The target was a glycosyltransferase from Enterobacteriaceae, or possibly one domain of it: MKNIAFIITKSEIGGAQTWVNEIANLMKDDCNVYLITSDDGWLTQSNNFHGVYIIPGVKKYFSVSAYFKLIKFLRDNKITSLVASSANAGIYARLAKLACRFNCVYVSHGWSCLYNGDDLKIFFL

The starting design was an 86-residue minibinder: EDFADILIEIDDDDDDDDDDPDYVVRFYITNEKNAKKFVMRLKELSGGLSFEVEKIDKNTLKLSVSTSDPKVQKAFVRDVLLAVFQ

This is the structural model for those sequences.
Amino acid sequence: MKNIAFIITKSEIGGAQTWVNEIANLMKDDCNVYLITSDDGWLTQSNNFHGVYIIPGVKKYFSVSAYFKLIKFLRDNKITSLVASSANAGIYARLAKLACRFNCVYVSHGWSCLYNGDDLKIFFL
Amino acid sequence: EDFADILIEIDDDDDDDDDDPDYVVRFYITNEKNAKKFVMRLKELSGGLSFEVEKIDKNTLKLSVSTSDPKVQKAFVRDVLLAVFQ
């Protein structure tokens, strides 16, 4: 089975967290699904994840310590795909691709302004 | 064969005052070499859902899938993610 991870900045209940939990529930029989977030909360209490990893620094727009912790987790658990469900999570995922090989999916739960072509180019860099 | 990075936009804000709720998911892909292959794969997975394709610029396609059932939308997204992760 493939090892995949969702990364989302906050674990408190919200639309993005509910979405992640529901998708993880639908995928957990086909993949080893991990959760990466900044703190314990509603989402980390879910039983839909094979493992949960807390990196407090991902809630900041950039933390060198959080970046290296993320890279270590991705390598140690042989994560082949990462789903990033918040703006900061997306930044860390883009930077992690410089050091790790994985497929990446970015999910916006209210980024309707991102459908502008110039904004999309920035996001995919 | 790697896919390029994909942006998924979840637009679930129709539930306020609409008689016909519409759960839309949008996919943006910027890899011109794989864009046609990706569109064909998503169309196969859509299984008859409302499916629209729009070229935003020379290298970017926007694919929109809508349904009245949020469970159907989430099952479709699961299927897309599994296909991408293969």

The binder's first strand paired with the target strand running through Tyr106 and Ser108. Its second helix lay against a target helix bearing hydrophobic Trp19, Ile23, Leu26 and Met27 and acidic Glu22 and Asp30. All structures and outcomes here were computed by a prediction model and may not reflect real binding. Every edit was made in the binder and judged against the current lead, initially the starting design.

The first variant was p.Ile10Gln/p.Ala75Val/p.Leu82Asn. Ile10 had packed against target Trp19 and His109, Ala75 had grazed Leu26, and Leu82 had rested on Met27 and Asp30. In the model, this looked like a step backward. Gln10 hydrogen-bonded to Trp19 but lost His109, and Asn82 only brushed the target helix. The polar replacements probably gave up useful packing.

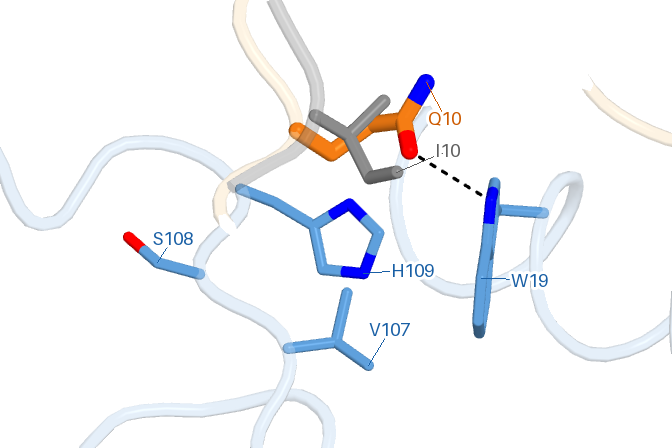
The p.Ile10Gln edit beside target Trp19 and His109, with the old side chain gray, the new one orange and target residues blue. Throughout, dashed lines are the polar contacts of just the one model drawn; the discussion ignores those that don't recur across predictions.

In p.Phe3Leu/p.Ile6Leu/p.Glu9Asp/p.Leu81Arg, the main side-chain contacts at stake were those of Leu81 with target Met27 and Val105. Ile6 had made backbone bonds, and Phe3 and Glu9 only glancing contacts. The variant was predicted to be a far weaker binder, with no reliable placement. Burying arginine's charge among hydrophobic residues was a plausible cause.

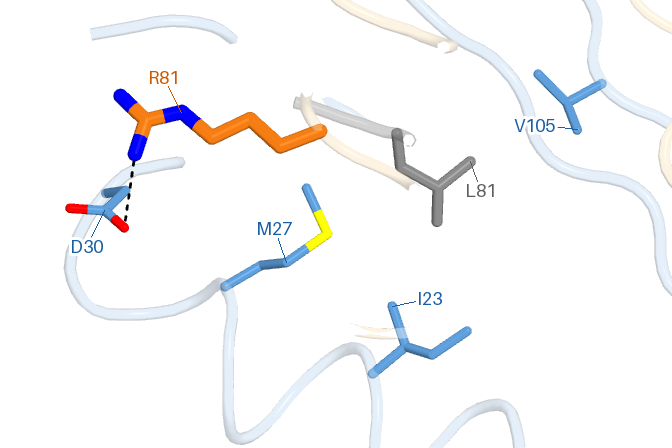
The p.Leu81Arg edit near target Met27 and Val105.

The variant p.Asp5Ser/p.Ile6Glu/p.Leu82Glu/p.Phe85Val altered both interface elements. Asp5 had formed salt bridges with target Arg94 and Lys97, Ile6 had paired with Tyr106, Leu82 had touched Asp30, and Phe85 had packed on Ile4, Met27, Ser81 and Val83. Predicted binding was down. The binder sat differently, and of the new residues only Val85 held steady contacts. Lost salt bridges and repulsion between Glu82 and target Asp30 may both have contributed.

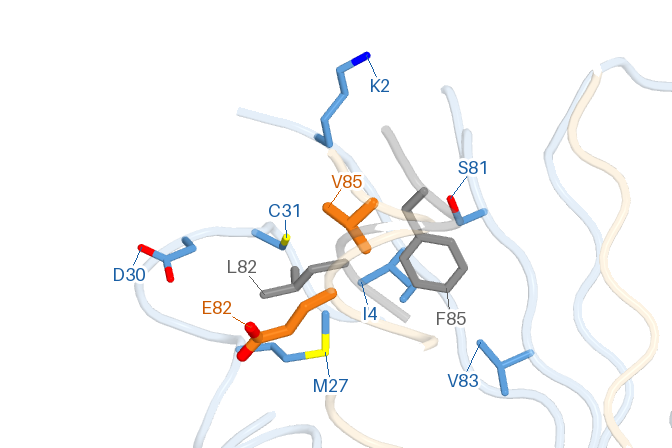
The p.Phe85Val and p.Leu82Glu edits near target Ile4, Met27 and Asp30.

Next came p.Glu9Ala/p.Ile10Gln/p.Leu82Arg. Glu9 had skimmed target Ser108 and Tyr115, while Ile10 and Leu82 had packed on Trp19 and Met27, respectively. The computed consequence for complex formation was a large loss. No dependable arrangement emerged to explain it, although glutamine at position 10 had now featured in both this setback and the first.

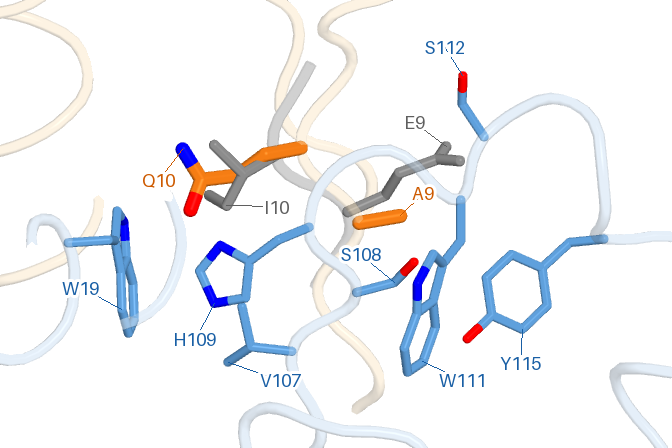
The p.Ile10Gln and p.Glu9Ala edits near target Trp19, Ser108 and Tyr115.

The variant p.Ala4Val/p.Ile10Leu/p.Leu82Arg combined the same two packing positions with Ala4, which had lacked a steady partner. Binding rose, according to the model, and all three edits passed into the current lead. Val4 bonded through its backbone to target Asn103 and Cys104, and neighboring Phe3 settled on Arg101, Phe102 and Asn103. Leu10 added Val107 to its contacts, and Arg82 formed a salt bridge with Asp30. Longer strand pairing, fuller packing and complementary charge could each have helped, though Arg82 had not rescued the preceding variant.

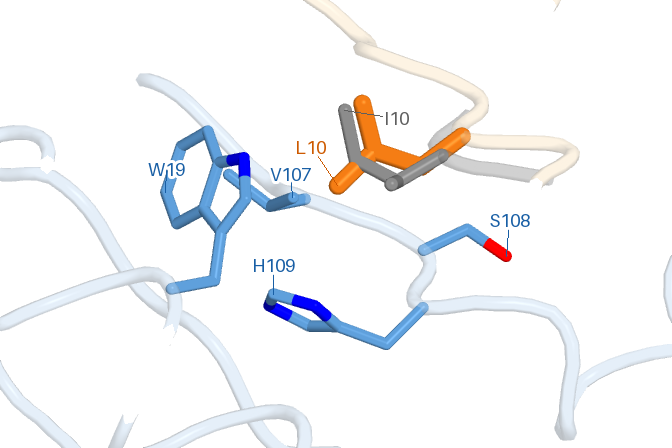
The p.Ile10Leu edit among target Trp19, Val107 and His109.

In p.Phe3Ile/p.Tyr28Trp/p.Arg78Leu/p.Leu81Phe, the outgoing residues had touched the target's Arg101–Asn103 stretch, Leu120, Leu26 and Met27, in that order. The prediction looked like a long step backward. Phe81 reached further, to target Phe6, Trp19 and Val83, but Ile3 lost Asn103, Val77 lost Ile23 and Leu10 lost His109. The larger ring may have nudged its neighbors out of place.

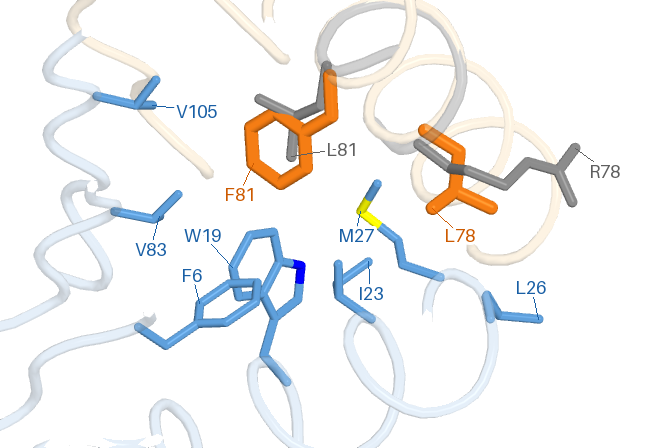
The p.Leu81Phe and p.Arg78Leu edits near target Trp19, Ile23, Leu26 and Met27.

The variant p.Leu7Met/p.Leu10Phe/p.Phe85Tyr replaced Leu7, which had lain on target Tyr106, Leu120 and Phe124, Leu10 beside Trp19, and Phe85 against Ile4. It was modelled as a much weaker binder than the current lead. Tyr85 left Ile4 and Ser81 for Lys2 and Cys31, perhaps because its hydroxyl did not fit. Phe10 kept leucine's partners, so the contacts explained the drop only partly.

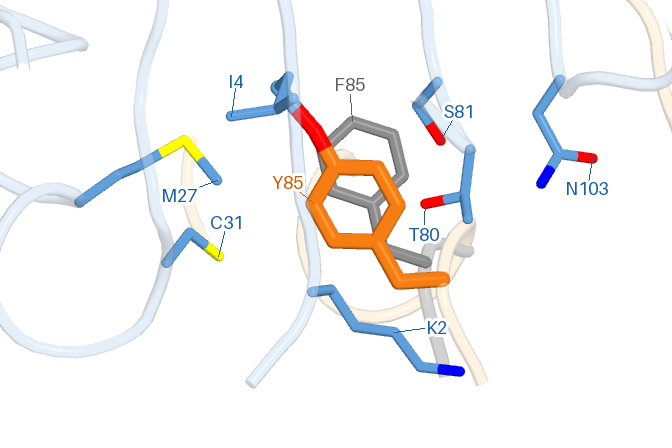
The p.Phe85Tyr edit near target Lys2, Ile4 and Cys31.

With p.Phe3Ile/p.Leu7Arg/p.Arg78Met/p.Leu81Gly, the edits fell on Phe3 by target Phe102, Leu7 by Tyr106, and Arg78 and Leu81 by Met27. Expected binding was sharply down, and the model could not place the binder with confidence. Glycine probably left a cavity and loosened the helix, while Arg7 brought charge to a hydrophobic patch.

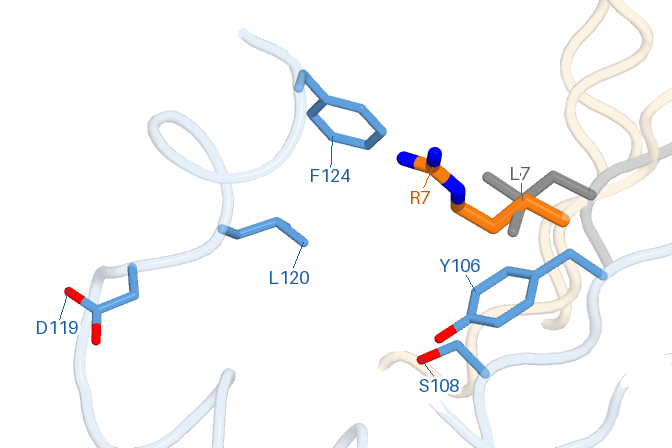
The p.Leu7Arg edit near target Tyr106, Leu120 and Phe124.

The variant p.Phe3Tyr/p.Asp5Asn/p.Leu81Phe/p.Arg82Leu changed Phe3 and Leu81, which had packed on target Phe102 and Met27, and Asp5 and Arg82, which had paired with Lys97 and Asp30. The predicted result for the complex was a heavy loss. The binder shifted, both salt bridges disappeared, and Tyr3 retained only Asn103. Phe81 again spread widely, evidently without making up for these losses.

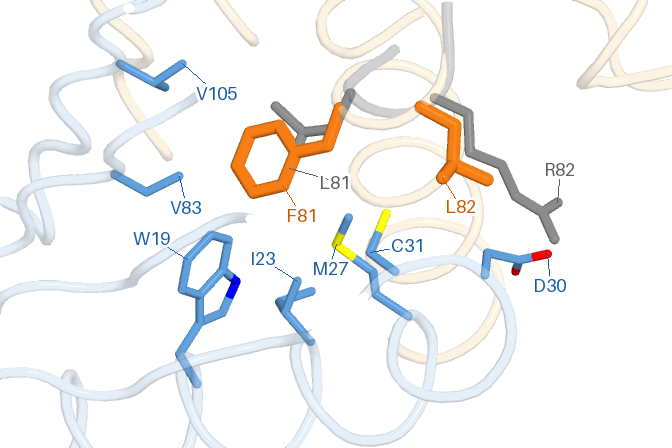
The p.Leu81Phe and p.Arg82Leu edits near target Met27, Asp30 and Val105.

In p.Ile6Val/p.Leu7Ile/p.Tyr28Thr/p.Phe85Gln, Ile6 had packed on target Val105, Leu7 and Tyr28 on Leu120, and Phe85 on Ile4, Met27 and Ser81. Modelled binding rose, and this became the current lead with all four edits retained. Val6 preserved the strand pairing, Ile7 and Thr28 largely withdrew, and Gln85 lay on Lys2 and Ile4. Elsewhere, Leu81 regained Val105 and Val84 packed on Asn103. Less bulk may have let the helix seat better, and β-branched residues suit strands, but no edit was tested alone.

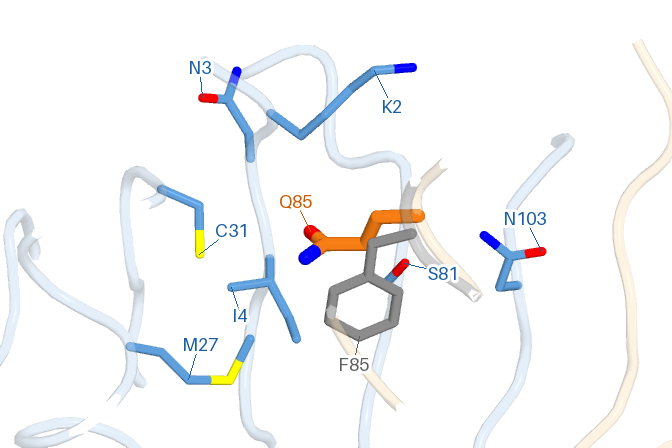
The p.Phe85Gln edit near target Lys2, Ile4 and Met27.

The variant p.Asp5Gly/p.Glu9Asp/p.Asp11Asn stayed within the first strand. Asp5 had paired with target Arg94 and Lys97, Glu9 had grazed Ser108, and Asp11 had no steady partner. By prediction, it looked like a major retreat. Asn11 gained a hydrogen bond to Trp111, but the Asp5 salt bridges vanished and Phe3 lost Arg101 and Phe102. Flexible glycine may have unsettled the start of the strand.

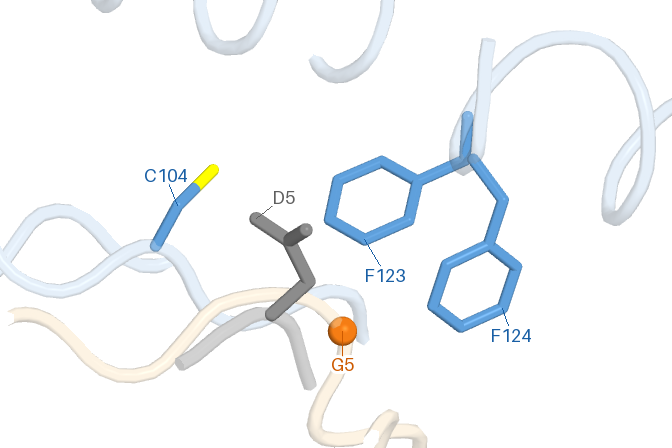
The p.Asp5Gly edit near target Cys104 and Phe124, with the old binder laid onto the new pose.

In p.Val4Phe/p.Asp5Ile/p.Leu10Asn/p.Arg82Trp, Val4 had bonded to target Asn103 and Cys104, Leu10 had packed by Trp19, and Asp5 and Arg82 had supplied salt bridges. This was predicted to bind far more weakly than the current lead. Phe4 now paired with Cys104 and Tyr106, and Val6 with Ser108, suggesting that the strand had slipped by two residues. Asn10 lost steady contact, and neither Ile5 nor Trp82 could pair with a charge.

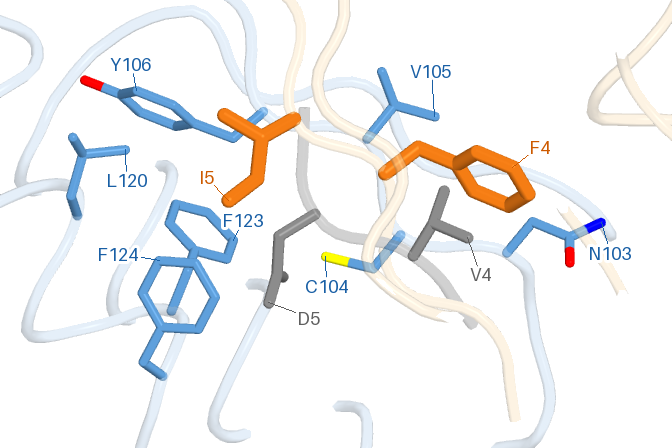
The p.Val4Phe and p.Asp5Ile edits near target Cys104, Tyr106 and Phe124, with the old binder laid onto the new pose.

The variant p.Lys74Tyr/p.Arg78His/p.Leu81Arg edited only the helix. Lys74 had formed a salt bridge with target Glu22, Arg78 had lain across Leu26 and Met27, and Leu81 had packed on Met27 and Val105. Computed binding was far down, with no trustworthy docking. Arginine at position 81 was again a likely culprit, together with the lost charge pair.

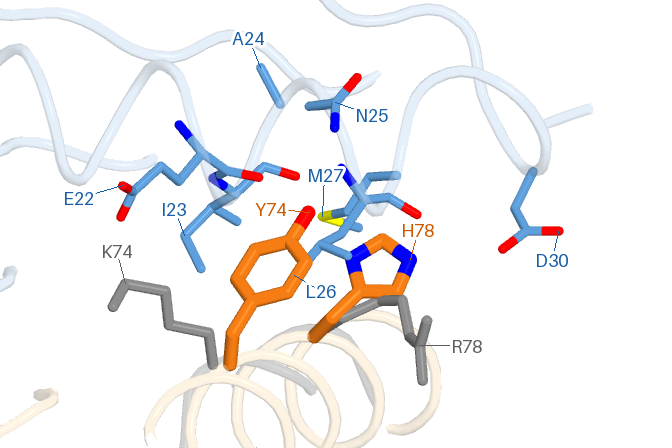
The p.Lys74Tyr and p.Arg78His edits near target Glu22, Leu26 and Met27, with the variant laid onto the earlier design's pose.

Then came p.Ile7Met/p.Leu10Trp/p.Val77Tyr/p.Arg82Asn. Ile7 had brushed target Tyr106, Leu10 and Val77 had shared Trp19, and Arg82 had paired with Asp30. The expected effect on complex formation was a substantial loss. Met7 added packing, but Trp10 missed Val107 and Asn82 gave up the salt bridge. Two new rings may have crowded Trp19.

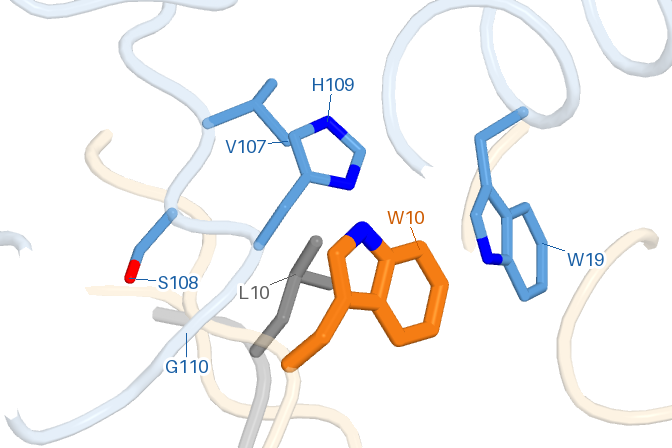
The p.Leu10Trp edit among target Trp19, Val107 and His109.

In p.Phe3Leu/p.Asp11Trp/p.Arg78Thr, Phe3 had covered target Arg101 through Asn103, Asp11 had made no lasting contact, and Arg78 had packed on Leu26 and Met27. Binding dropped steeply in the model. Leu3 lost Asn103 and Leu10 lost His109, while Trp11 reached Gly110 and Thr78 kept arginine's partners. These modest changes did not clearly account for so large a fall.

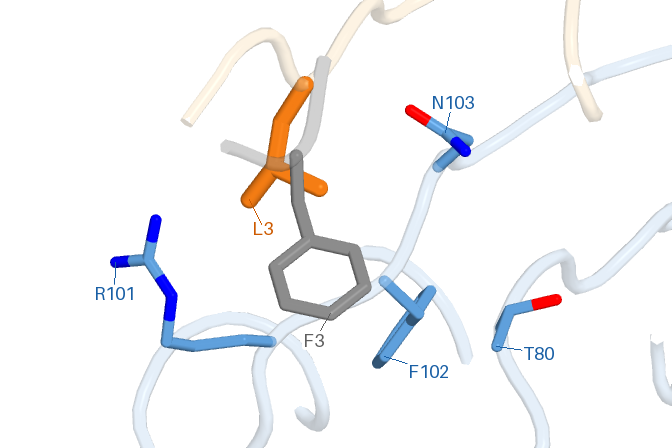
The p.Phe3Leu edit near target Arg101, Phe102 and Asn103.

The variant p.Val6Leu/p.Asp11Val/p.Val77Phe/p.Leu81Thr replaced the unengaged Asp11, along with Val6 and Leu81 on target Val105 and Val77 on Trp19 and Ile23. The prediction marked a large step backward and yielded no convincing complex. Thr81 was probably too small and polar, Phe77 may have been too large, and Leu6 lacked the β-branching that favors a strand.

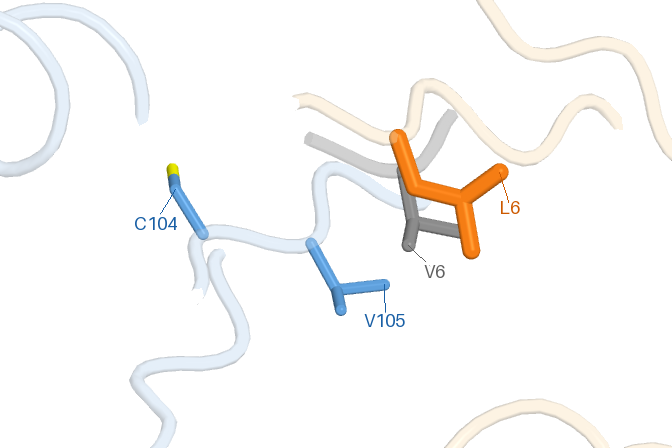
The p.Val6Leu edit beside target Cys104 and Val105.

The best design overall carried p.Ala4Val/p.Ile6Val/p.Leu7Ile/p.Ile10Leu/p.Tyr28Thr/p.Leu82Arg/p.Phe85Gln. It was predicted to bind far better than the starting design, through a confidently modelled interface.

Its sequence was: EDFVDVIIELDDDDDDDDDDPDYVVRFTITNEKNAKKFVMRLKELSGGLSFEVEKIDKNTLKLSVSTSDPKVQKAFVRDVLRAVQQ

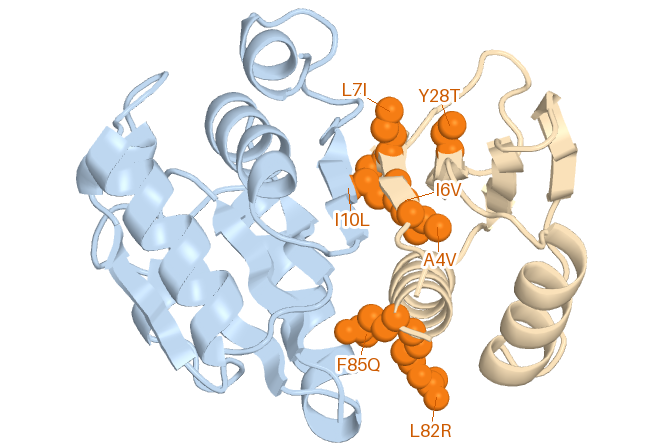
The whole final complex, with the target pale blue, the binder pale orange and side chains that differ from the start as orange spheres.

Because edits always came in groups, the preferences at single positions remained inferences. The predictions favored a binder strand paired with target Cys104, Tyr106 and Ser108, using β-branched Val4, Val6 and Ile8. Phenylalanine at binder position 3 covered the target's Arg101–Asn103 stretch, and leucine at 10 fitted among Trp19, Val107 and His109. On the binder's helix, they favored compact Val77 against Trp19 and Ile23, Leu81 against Met27 and Val105, the long Arg78 across Leu26 and Met27, and glutamine at 85 by Lys2 and Ile4. Complementary charges bordered this core, with binder Asp5 facing Arg94 and Lys97, Lys74 facing Glu22, and Arg82 facing Asp30.

The predictions disfavored variants that removed those charge pairs, put polar or aromatic residues at position 10, placed rings at 77, or replaced Phe3, Arg78 or Leu81, the last whether with a larger, smaller or charged residue. Well-fitted, medium-sized hydrophobic side chains fared better in the modelled core than bulky ones, even when the bulky ones touched more of the target.